# A nanobody against a bacterial DUF86 domain-containing protein

Target sequence: MSGAKNFVMLMRLHCEKVVSKVHGKTYADWVQDENLRDAVCMRLLSLAESIKKYLDVCPTLVETYPDIPWSEIVRFRDKVAHHCAGIDFDLVWQIVETDIPPLSRVIDELLTRENHSL

Starting nanobody: QVQLQESGGGLVQAGGSLRLSCAASGGDGKLPVMAWFRQAPGKAREFAAGIIRVGNTTDYEDSVKGRFTISRDNAKNTMYLQMNSLKPEDTAVYYCAAVTHAWLPPWREEDRYKYWGKGTQVTVSS

The site was mostly helical. It comprised a hydrophobic patch (target Ile73, Phe76, Leu91 and Ile95), bordered by Glu72, Arg75 and Lys79 on one side and by Tyr27, Asp90, Trp93, Gln94 and Asp99 elsewhere. The starting nanobody placed CDR3 Trp103 against the patch, with His101 and Ala102 alongside, while CDR2 Val54 lay against target Tyr27, Trp93 and Gln94.

All structures and effects described here came from computational prediction, and none was measured. Each candidate was built on, and compared with, the best design up to that point, called the reference. Swaps always refer to the binder, and both chains are numbered sequentially rather than by an antibody scheme.

## CDR3 and the charged rim

Val33Ile/Arg112Tyr left predicted affinity essentially unchanged. In CDR1, Ile33 packed against target Leu91, which valine had only grazed. In CDR3, Tyr112 rested on target Glu72, whereas arginine had lain against the like-charged target Arg75. Adding hydrophobic contact and removing a possible repulsion brought no net gain, and the starting design remained the reference.

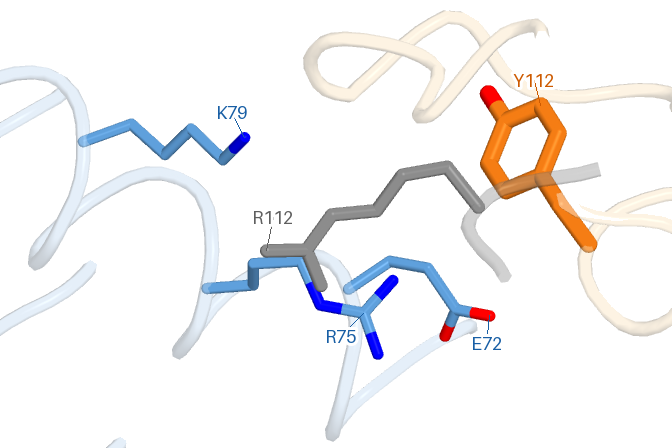
Arg112Tyr near target Glu72, Arg75 and Lys79, with the old side chain in gray, the new one in orange and target residues in blue. In every panel, a dashed line is a polar contact in that particular model; the text counts only contacts that most of the models share.

Pro32Ile/Arg112Tyr was disfavored by the calculation. Ile32 made fuller contact with target Gln94 than proline had, and this time Tyr112 packed against and hydrogen-bonded to target Arg75. However, binder Arg53 lost its salt bridge to target Glu97. Since the tyrosine had been tolerated in the previous pairing, suspicion fell on removing the proline, whose ring may have helped to shape CDR1.

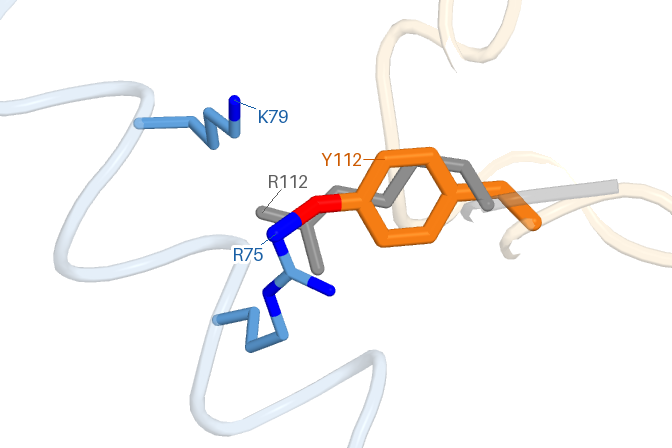
Arg112Tyr beside target Arg75 and Lys79.

Trp103Tyr/Arg112Tyr was expected to reduce affinity sharply. Tryptophan had contacted target Glu72, Ile73, Phe76, Ile95, Asp99 and Ile100, but the new candidate could not be placed reliably on the target, so its contacts were unknown. Tyr103 was the likelier cause, possibly because its hydroxyl would be costly to bury among hydrophobic side chains.

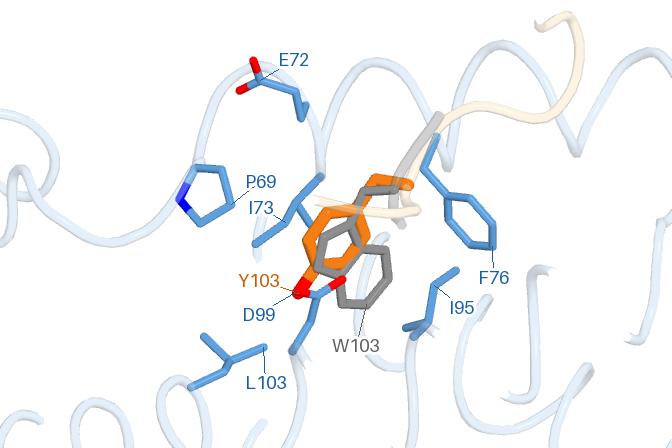
Trp103Tyr with target residues including Ile73, Phe76, Ile95 and Asp99.

For Leu104Gly/Pro106Asp, predicted affinity was higher. Leu104 had made no consistent contact, and the glycine only brushed target Phe76. Asp106 turned a marginal contact with target Lys79 into packing and a salt bridge, and binder Asp111 gained a salt bridge to target Arg75. Acidic groups plausibly suited this basic edge, although a more flexible loop may also have contributed. The candidate became the reference.

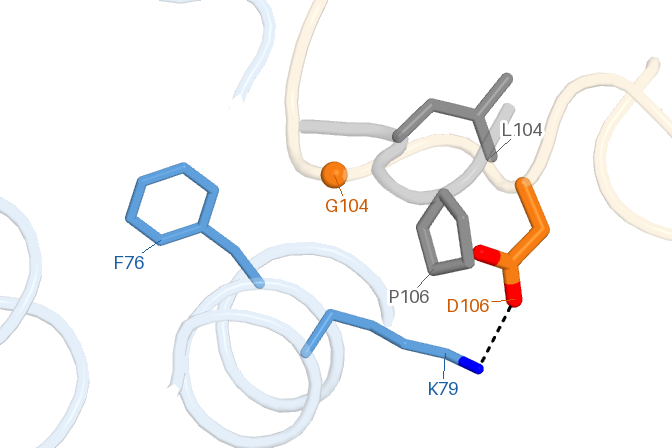
Leu104Gly/Pro106Asp beside target Phe76 and Lys79.

Pro32Ile/Ile52Thr/Asn56Asp/Gly104Arg had a strongly negative predicted effect. Ile32 lay against target Thr98 and lacked the backbone hydrogen bond that proline had made to target Gln94. In CDR2, Thr52 packed on Gln94, giving up the isoleucine's contacts with target Asp88, Asp90 and Leu91, while position 56 stayed clear of the target. Arg104 formed a salt bridge to target Glu72 but also approached target Arg75. Lost hydrophobic cover and charge repulsion were both plausible causes, and the four swaps could not be separated.

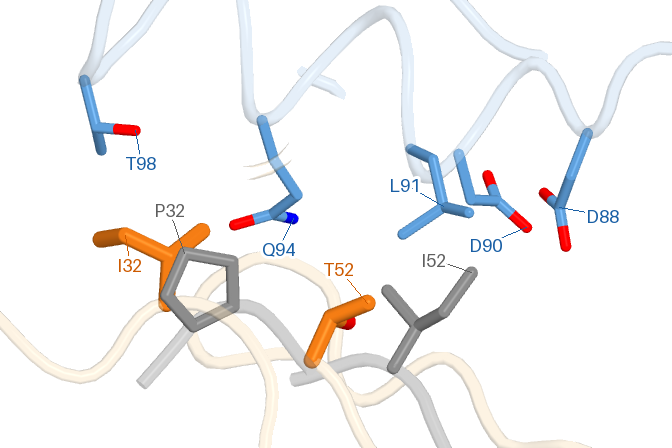
Ile52Thr and Pro32Ile near target Asp88, Asp90, Leu91, Gln94 and Thr98.

## The hydrophobic patch and the CDR2 flank

Trp103Phe/Pro105Ile was favored by the calculation. Phenylalanine did not reach as far as tryptophan, which in the reference also touched target Leu44 and Leu103. It nevertheless kept the central contacts with target Ile73, Phe76 and Ile95 and added a backbone hydrogen bond to target Asp99. Ile105 packed against target Leu91, which proline had scarcely met. A better hydrophobic fit may have outweighed the loss of the binder Asp111 salt bridge, and both swaps were carried forward.

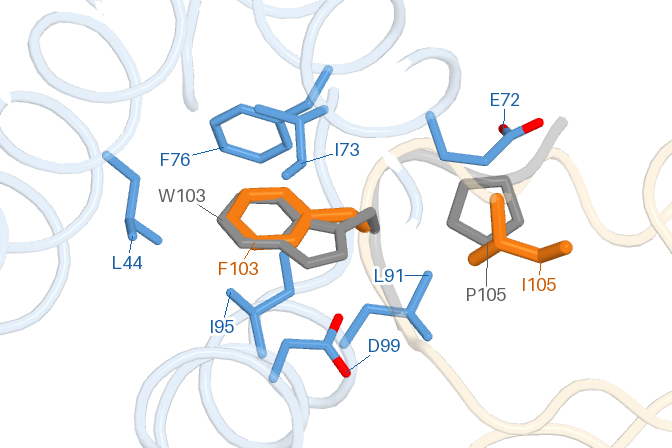
Trp103Phe/Pro105Ile against target Ile73, Phe76, Leu91, Ile95 and Asp99.

Lys30Ser/Thr57Ser/Thr100Ser/Trp107Val was predicted to be helpful. Ser57 kept the threonine's hydrogen bond to target Asp90 and also packed against that residue. Positions 30 and 100 remained marginal, and Val107 lost the tryptophan's faint contact with target Asp88. Elsewhere, binder Glu109 gained a salt bridge to target Arg75, while Arg53 lost contacts with target Gln94. Trimming peripheral side chains may have let the loops settle, but no single swap could be credited. All four entered the reference.

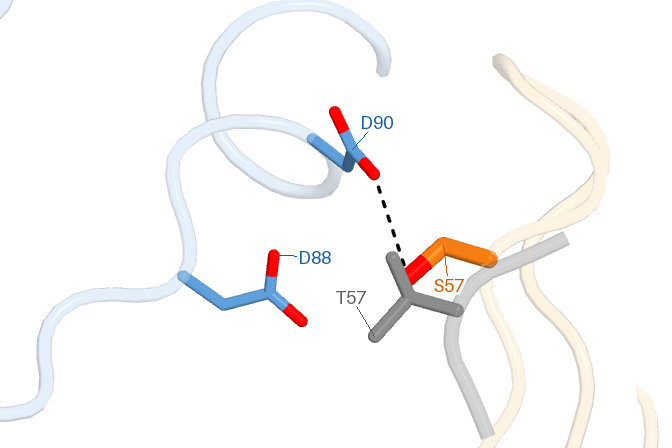
Thr57Ser beside target Asp88 and Asp90.

With Val54Gln/Gly104Asp, predicted affinity was much lower. Gln54 still lay against target Tyr27, Trp93 and Gln94, but lacked the valine's contact with Asp90 and its backbone hydrogen bond to Gln94. Asp104 formed salt bridges to target Arg75 and Lys79 in place of the glycine's backbone hydrogen bond to Arg75. Meanwhile, binder Glu109 lost its own bridge and Phe103 lost its hydrogen bond to target Asp99. The new charge pairs apparently came at the expense of existing interactions.

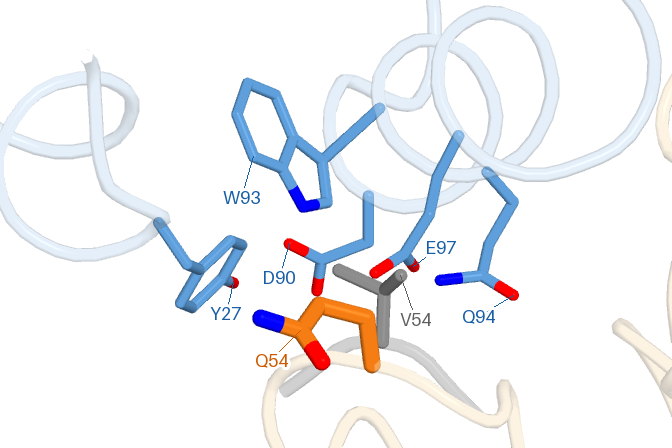
Val54Gln among target Tyr27, Asp90, Trp93, Gln94 and Glu97.

Ser30Arg/Phe103Trp was predicted to be harmful. Arg30 only skimmed target Glu97, much as serine had skimmed Thr98. The restored tryptophan reached target Leu44 again but lacked the backbone hydrogen bond to target Asp99. This was consistent with the smaller ring seating the loop better, although the arginine could have shared responsibility.

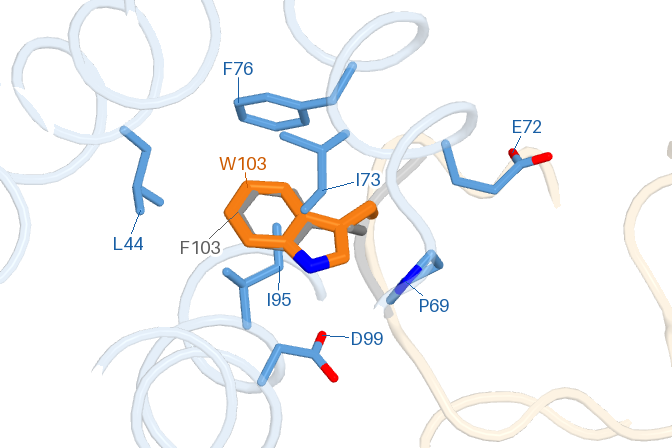
Phe103Trp among target Leu44, Ile73, Phe76, Ile95 and Asp99.

The calculation strongly disfavored Phe103Leu/Glu109Trp. Leucine retained the core hydrophobic contacts and the backbone hydrogen bond, but no longer reached target Glu72 or Ile100. Trp109 gave up the salt bridge to target Arg75 and found no lasting partner, and binder Gly104 also lost its bond to Arg75. Both a less well filled patch and the loss of these polar contacts may have mattered.

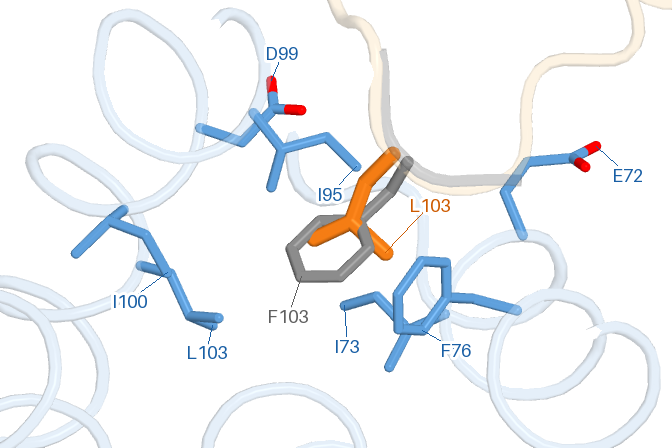
Phe103Leu among target Glu72, Ile73, Phe76, Ile95 and Ile100.

His101Ile/Gly104Trp was expected to reduce affinity substantially. Ile101 kept contact with target Pro69 but exchanged Glu72 for target Asp99 and Pro102. Trp104 packed on target Phe76 and Lys79, without the glycine's hydrogen bond to Arg75. Between them, binder Ala102 lost its packing on target Gln94 and Ile95, suggesting that the new side chains had displaced the center of the loop.

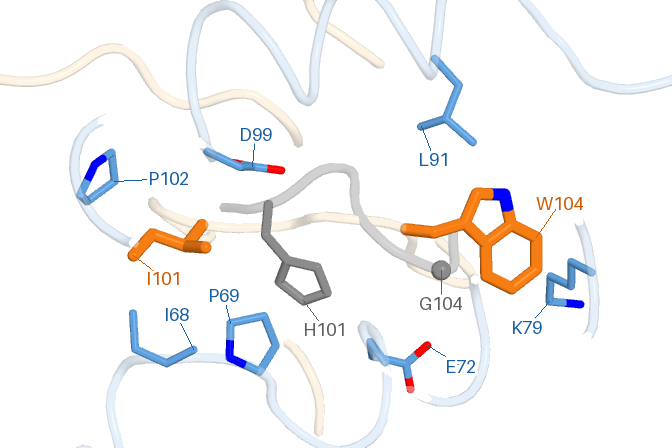
Gly104Trp and His101Ile near target Pro69, Glu72, Lys79, Asp99 and Pro102.

The predicted effect of Val54Lys/Ser100Lys was negative. Lys54 preserved most of the valine's contacts but lost target Asp90, and Lys100 remained as marginal as serine beside target Thr98 and Asp99. Neither lysine formed a salt bridge despite the nearby acids, so the added charges appeared to go uncompensated. Binder Phe103 also lost contact with target Glu72.

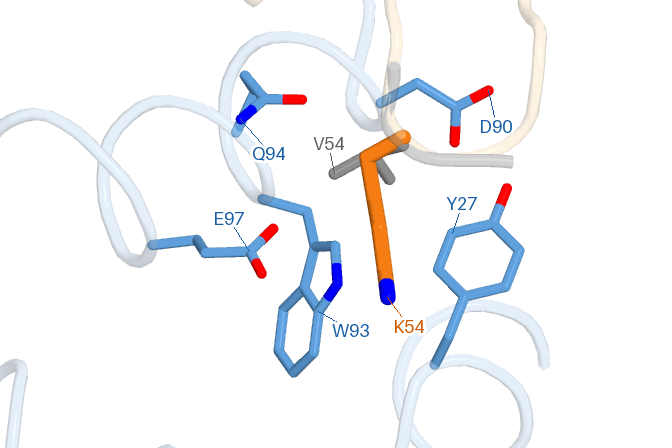
Val54Lys among target Tyr27, Asp90, Trp93, Gln94 and Glu97.

Predicted affinity fell steeply with Val54His/His101Asp/Ala102Tyr/Phe103Trp. His54 hydrogen-bonded to target Glu97 but lost Asp90 and Gln94, and Asp101 kept target Pro69 while losing the like-charged Glu72. Tyr102 lay on target Leu91, abandoning the alanine's packing on Gln94 and Ile95 and its backbone hydrogen bond to Asp99. Trp103 made extensive contacts, including a hydrogen bond to target Asp99, yet did not compensate. Tyrosine may have been too large for the alanine's niche, though this was not tested alone.

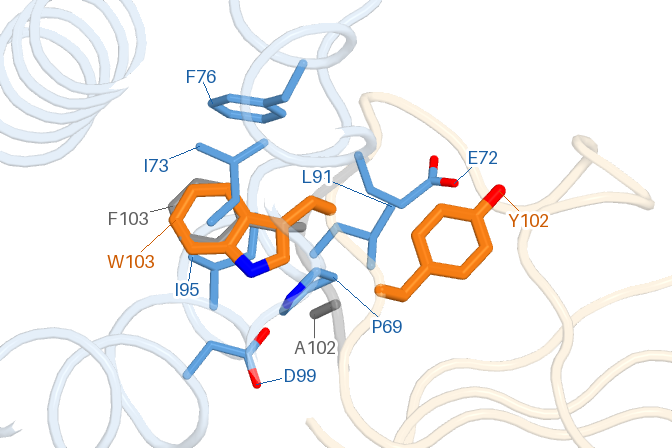
Phe103Trp and Ala102Tyr with target Ile73, Phe76, Leu91, Ile95 and Asp99.

Val33Ala/Ala102Gly was also heavily disfavored by the calculation. Position 33 merely traded a faint contact with target Leu91 for one with Gln94. Gly102 kept the backbone hydrogen bond to target Asp99 but lost the methyl group that had packed on Gln94 and Ile95, and neighboring binder Phe103 lost its bond to Asp99. Together with the previous candidate, this suggested that position 102 needed a side chain, but a small one.

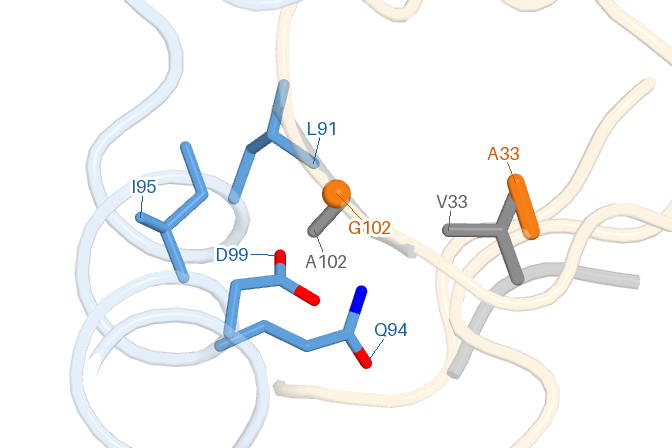
Ala102Gly and Val33Ala near target Leu91, Gln94, Ile95 and Asp99.

## The loop edges near target Leu91 and Tyr27

Gly104Ile/Asp106Ser was expected to enhance affinity. Ile104 packed on target Leu91 instead of hydrogen-bonding to Arg75, and binder Ile105 now lay against target Phe76 and Lys79. Asp106 had by then retained only faint contacts with target Arg75 and Lys79, so serine, which grazed Leu91, sacrificed little. The loop seemed to have rearranged to cover more hydrophobic surface, enough to offset the loss of the Phe103 hydrogen bond to target Asp99. This candidate replaced the reference.

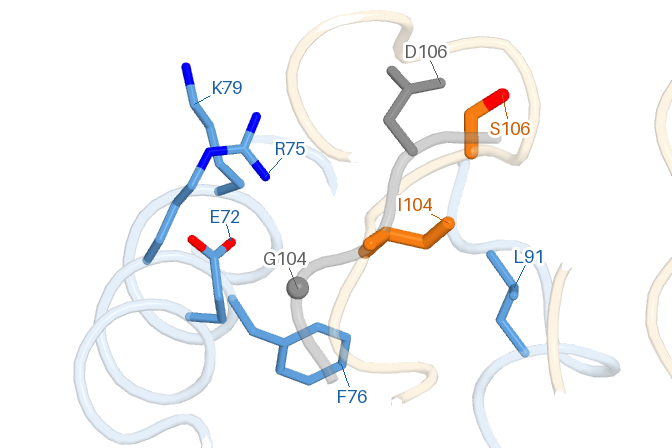
Gly104Ile/Asp106Ser with target Arg75, Phe76, Lys79 and Leu91.

Ser30Thr/Arg53Lys/Gly55Ala/Ser57Thr was predicted to be harmless but no improvement, and was not retained. Thr30 made no stable contact, and Lys53 kept the backbone hydrogen bond to target Gln94. Ala55 and Thr57 both packed on target Tyr27, but Thr57 lacked the serine's hydrogen bond to Asp90, and binder Val54 lost contact with both target residues. The contacts appeared to have been redistributed without net benefit.

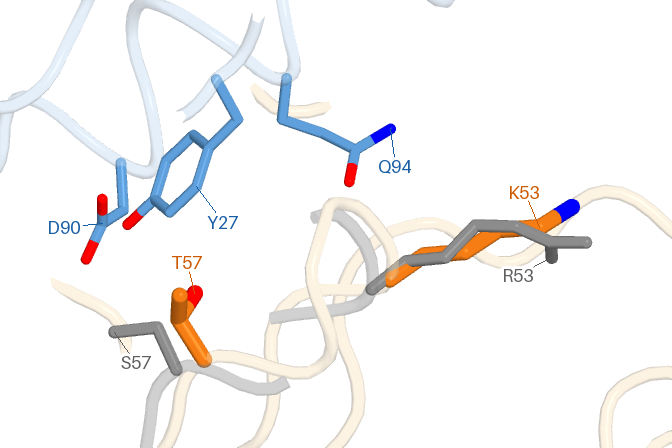
Ser57Thr and Arg53Lys near target Tyr27, Asp90 and Gln94.

For Gly55Met/Glu109Tyr, predicted affinity was lower. Methionine packed on target Tyr27, which glycine had hardly reached, while Tyr109 lost the salt bridge to target Arg75 and made no steady contact in return. Both candidates that replaced Glu109 with an aromatic residue thus fared poorly, suggesting that the charge pair was useful, although each carried a second swap.

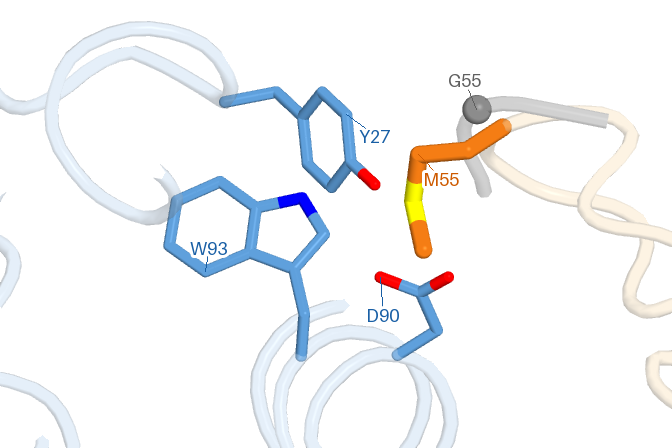
Gly55Met beside target Tyr27, Asp90 and Trp93.

## The resulting interface

The best design was the reference established by Gly104Ile/Asp106Ser. Relative to the start it carried Lys30Ser/Thr57Ser/Thr100Ser/Trp103Phe/Leu104Ile/Pro105Ile/Pro106Ser/Trp107Val. Its predicted affinity was far higher, and its interface was modelled with confidence.

Final nanobody: QVQLQESGGGLVQAGGSLRLSCAASGGDGSLPVMAWFRQAPGKAREFAAGIIRVGNSTDYEDSVKGRFTISRDNAKNTMYLQMNSLKPEDTAVYYCAAVSHAFIISVREEDRYKYWGKGTQVTVSS

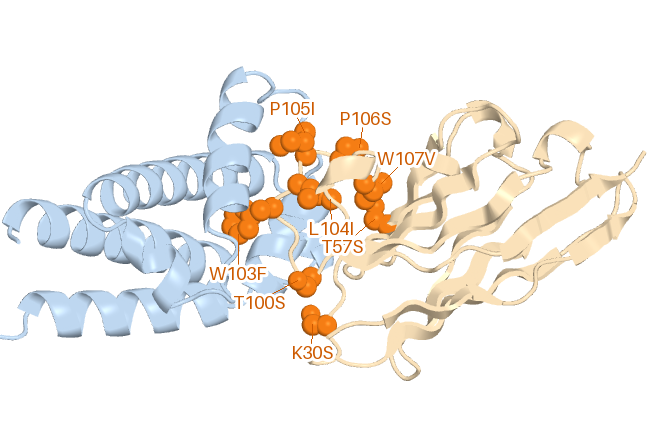
The whole final complex, with the target in pale blue, the binder in pale orange and side chains that differ from the start as orange spheres.

The predictions favored a compact hydrophobic CDR3 segment. Binder Ala102 fitted against target Gln94 and Ile95 with a backbone hydrogen bond to Asp99, and Phe103 covered target Ile73, Phe76 and Ile95. Isoleucines at 104 and 105 extended this cover to target Leu91, Phe76 and Lys79. In CDR2, the favored residues were aliphatic at 52 and 54, against target Leu91 and the Tyr27/Trp93 surface respectively, with a small hydroxyl at 57 for target Asp90. At the rim, binder Pro32 met target Gln94, His101 met target Pro69 and Glu72, and Glu109 and Arg112 paired with target Arg75 and Glu72 respectively.

Because swaps were always combined, the exclusions were tentative. The calculations disfavored candidates with glycine or tyrosine at 102, tyrosine or leucine at 103, a charged residue or tryptophan at 104, or a larger polar residue at 54, as well as those replacing Pro32 or Glu109. They favored a close fit to the hydrophobic patch over extra bulk or salt bridges gained at the cost of existing contacts.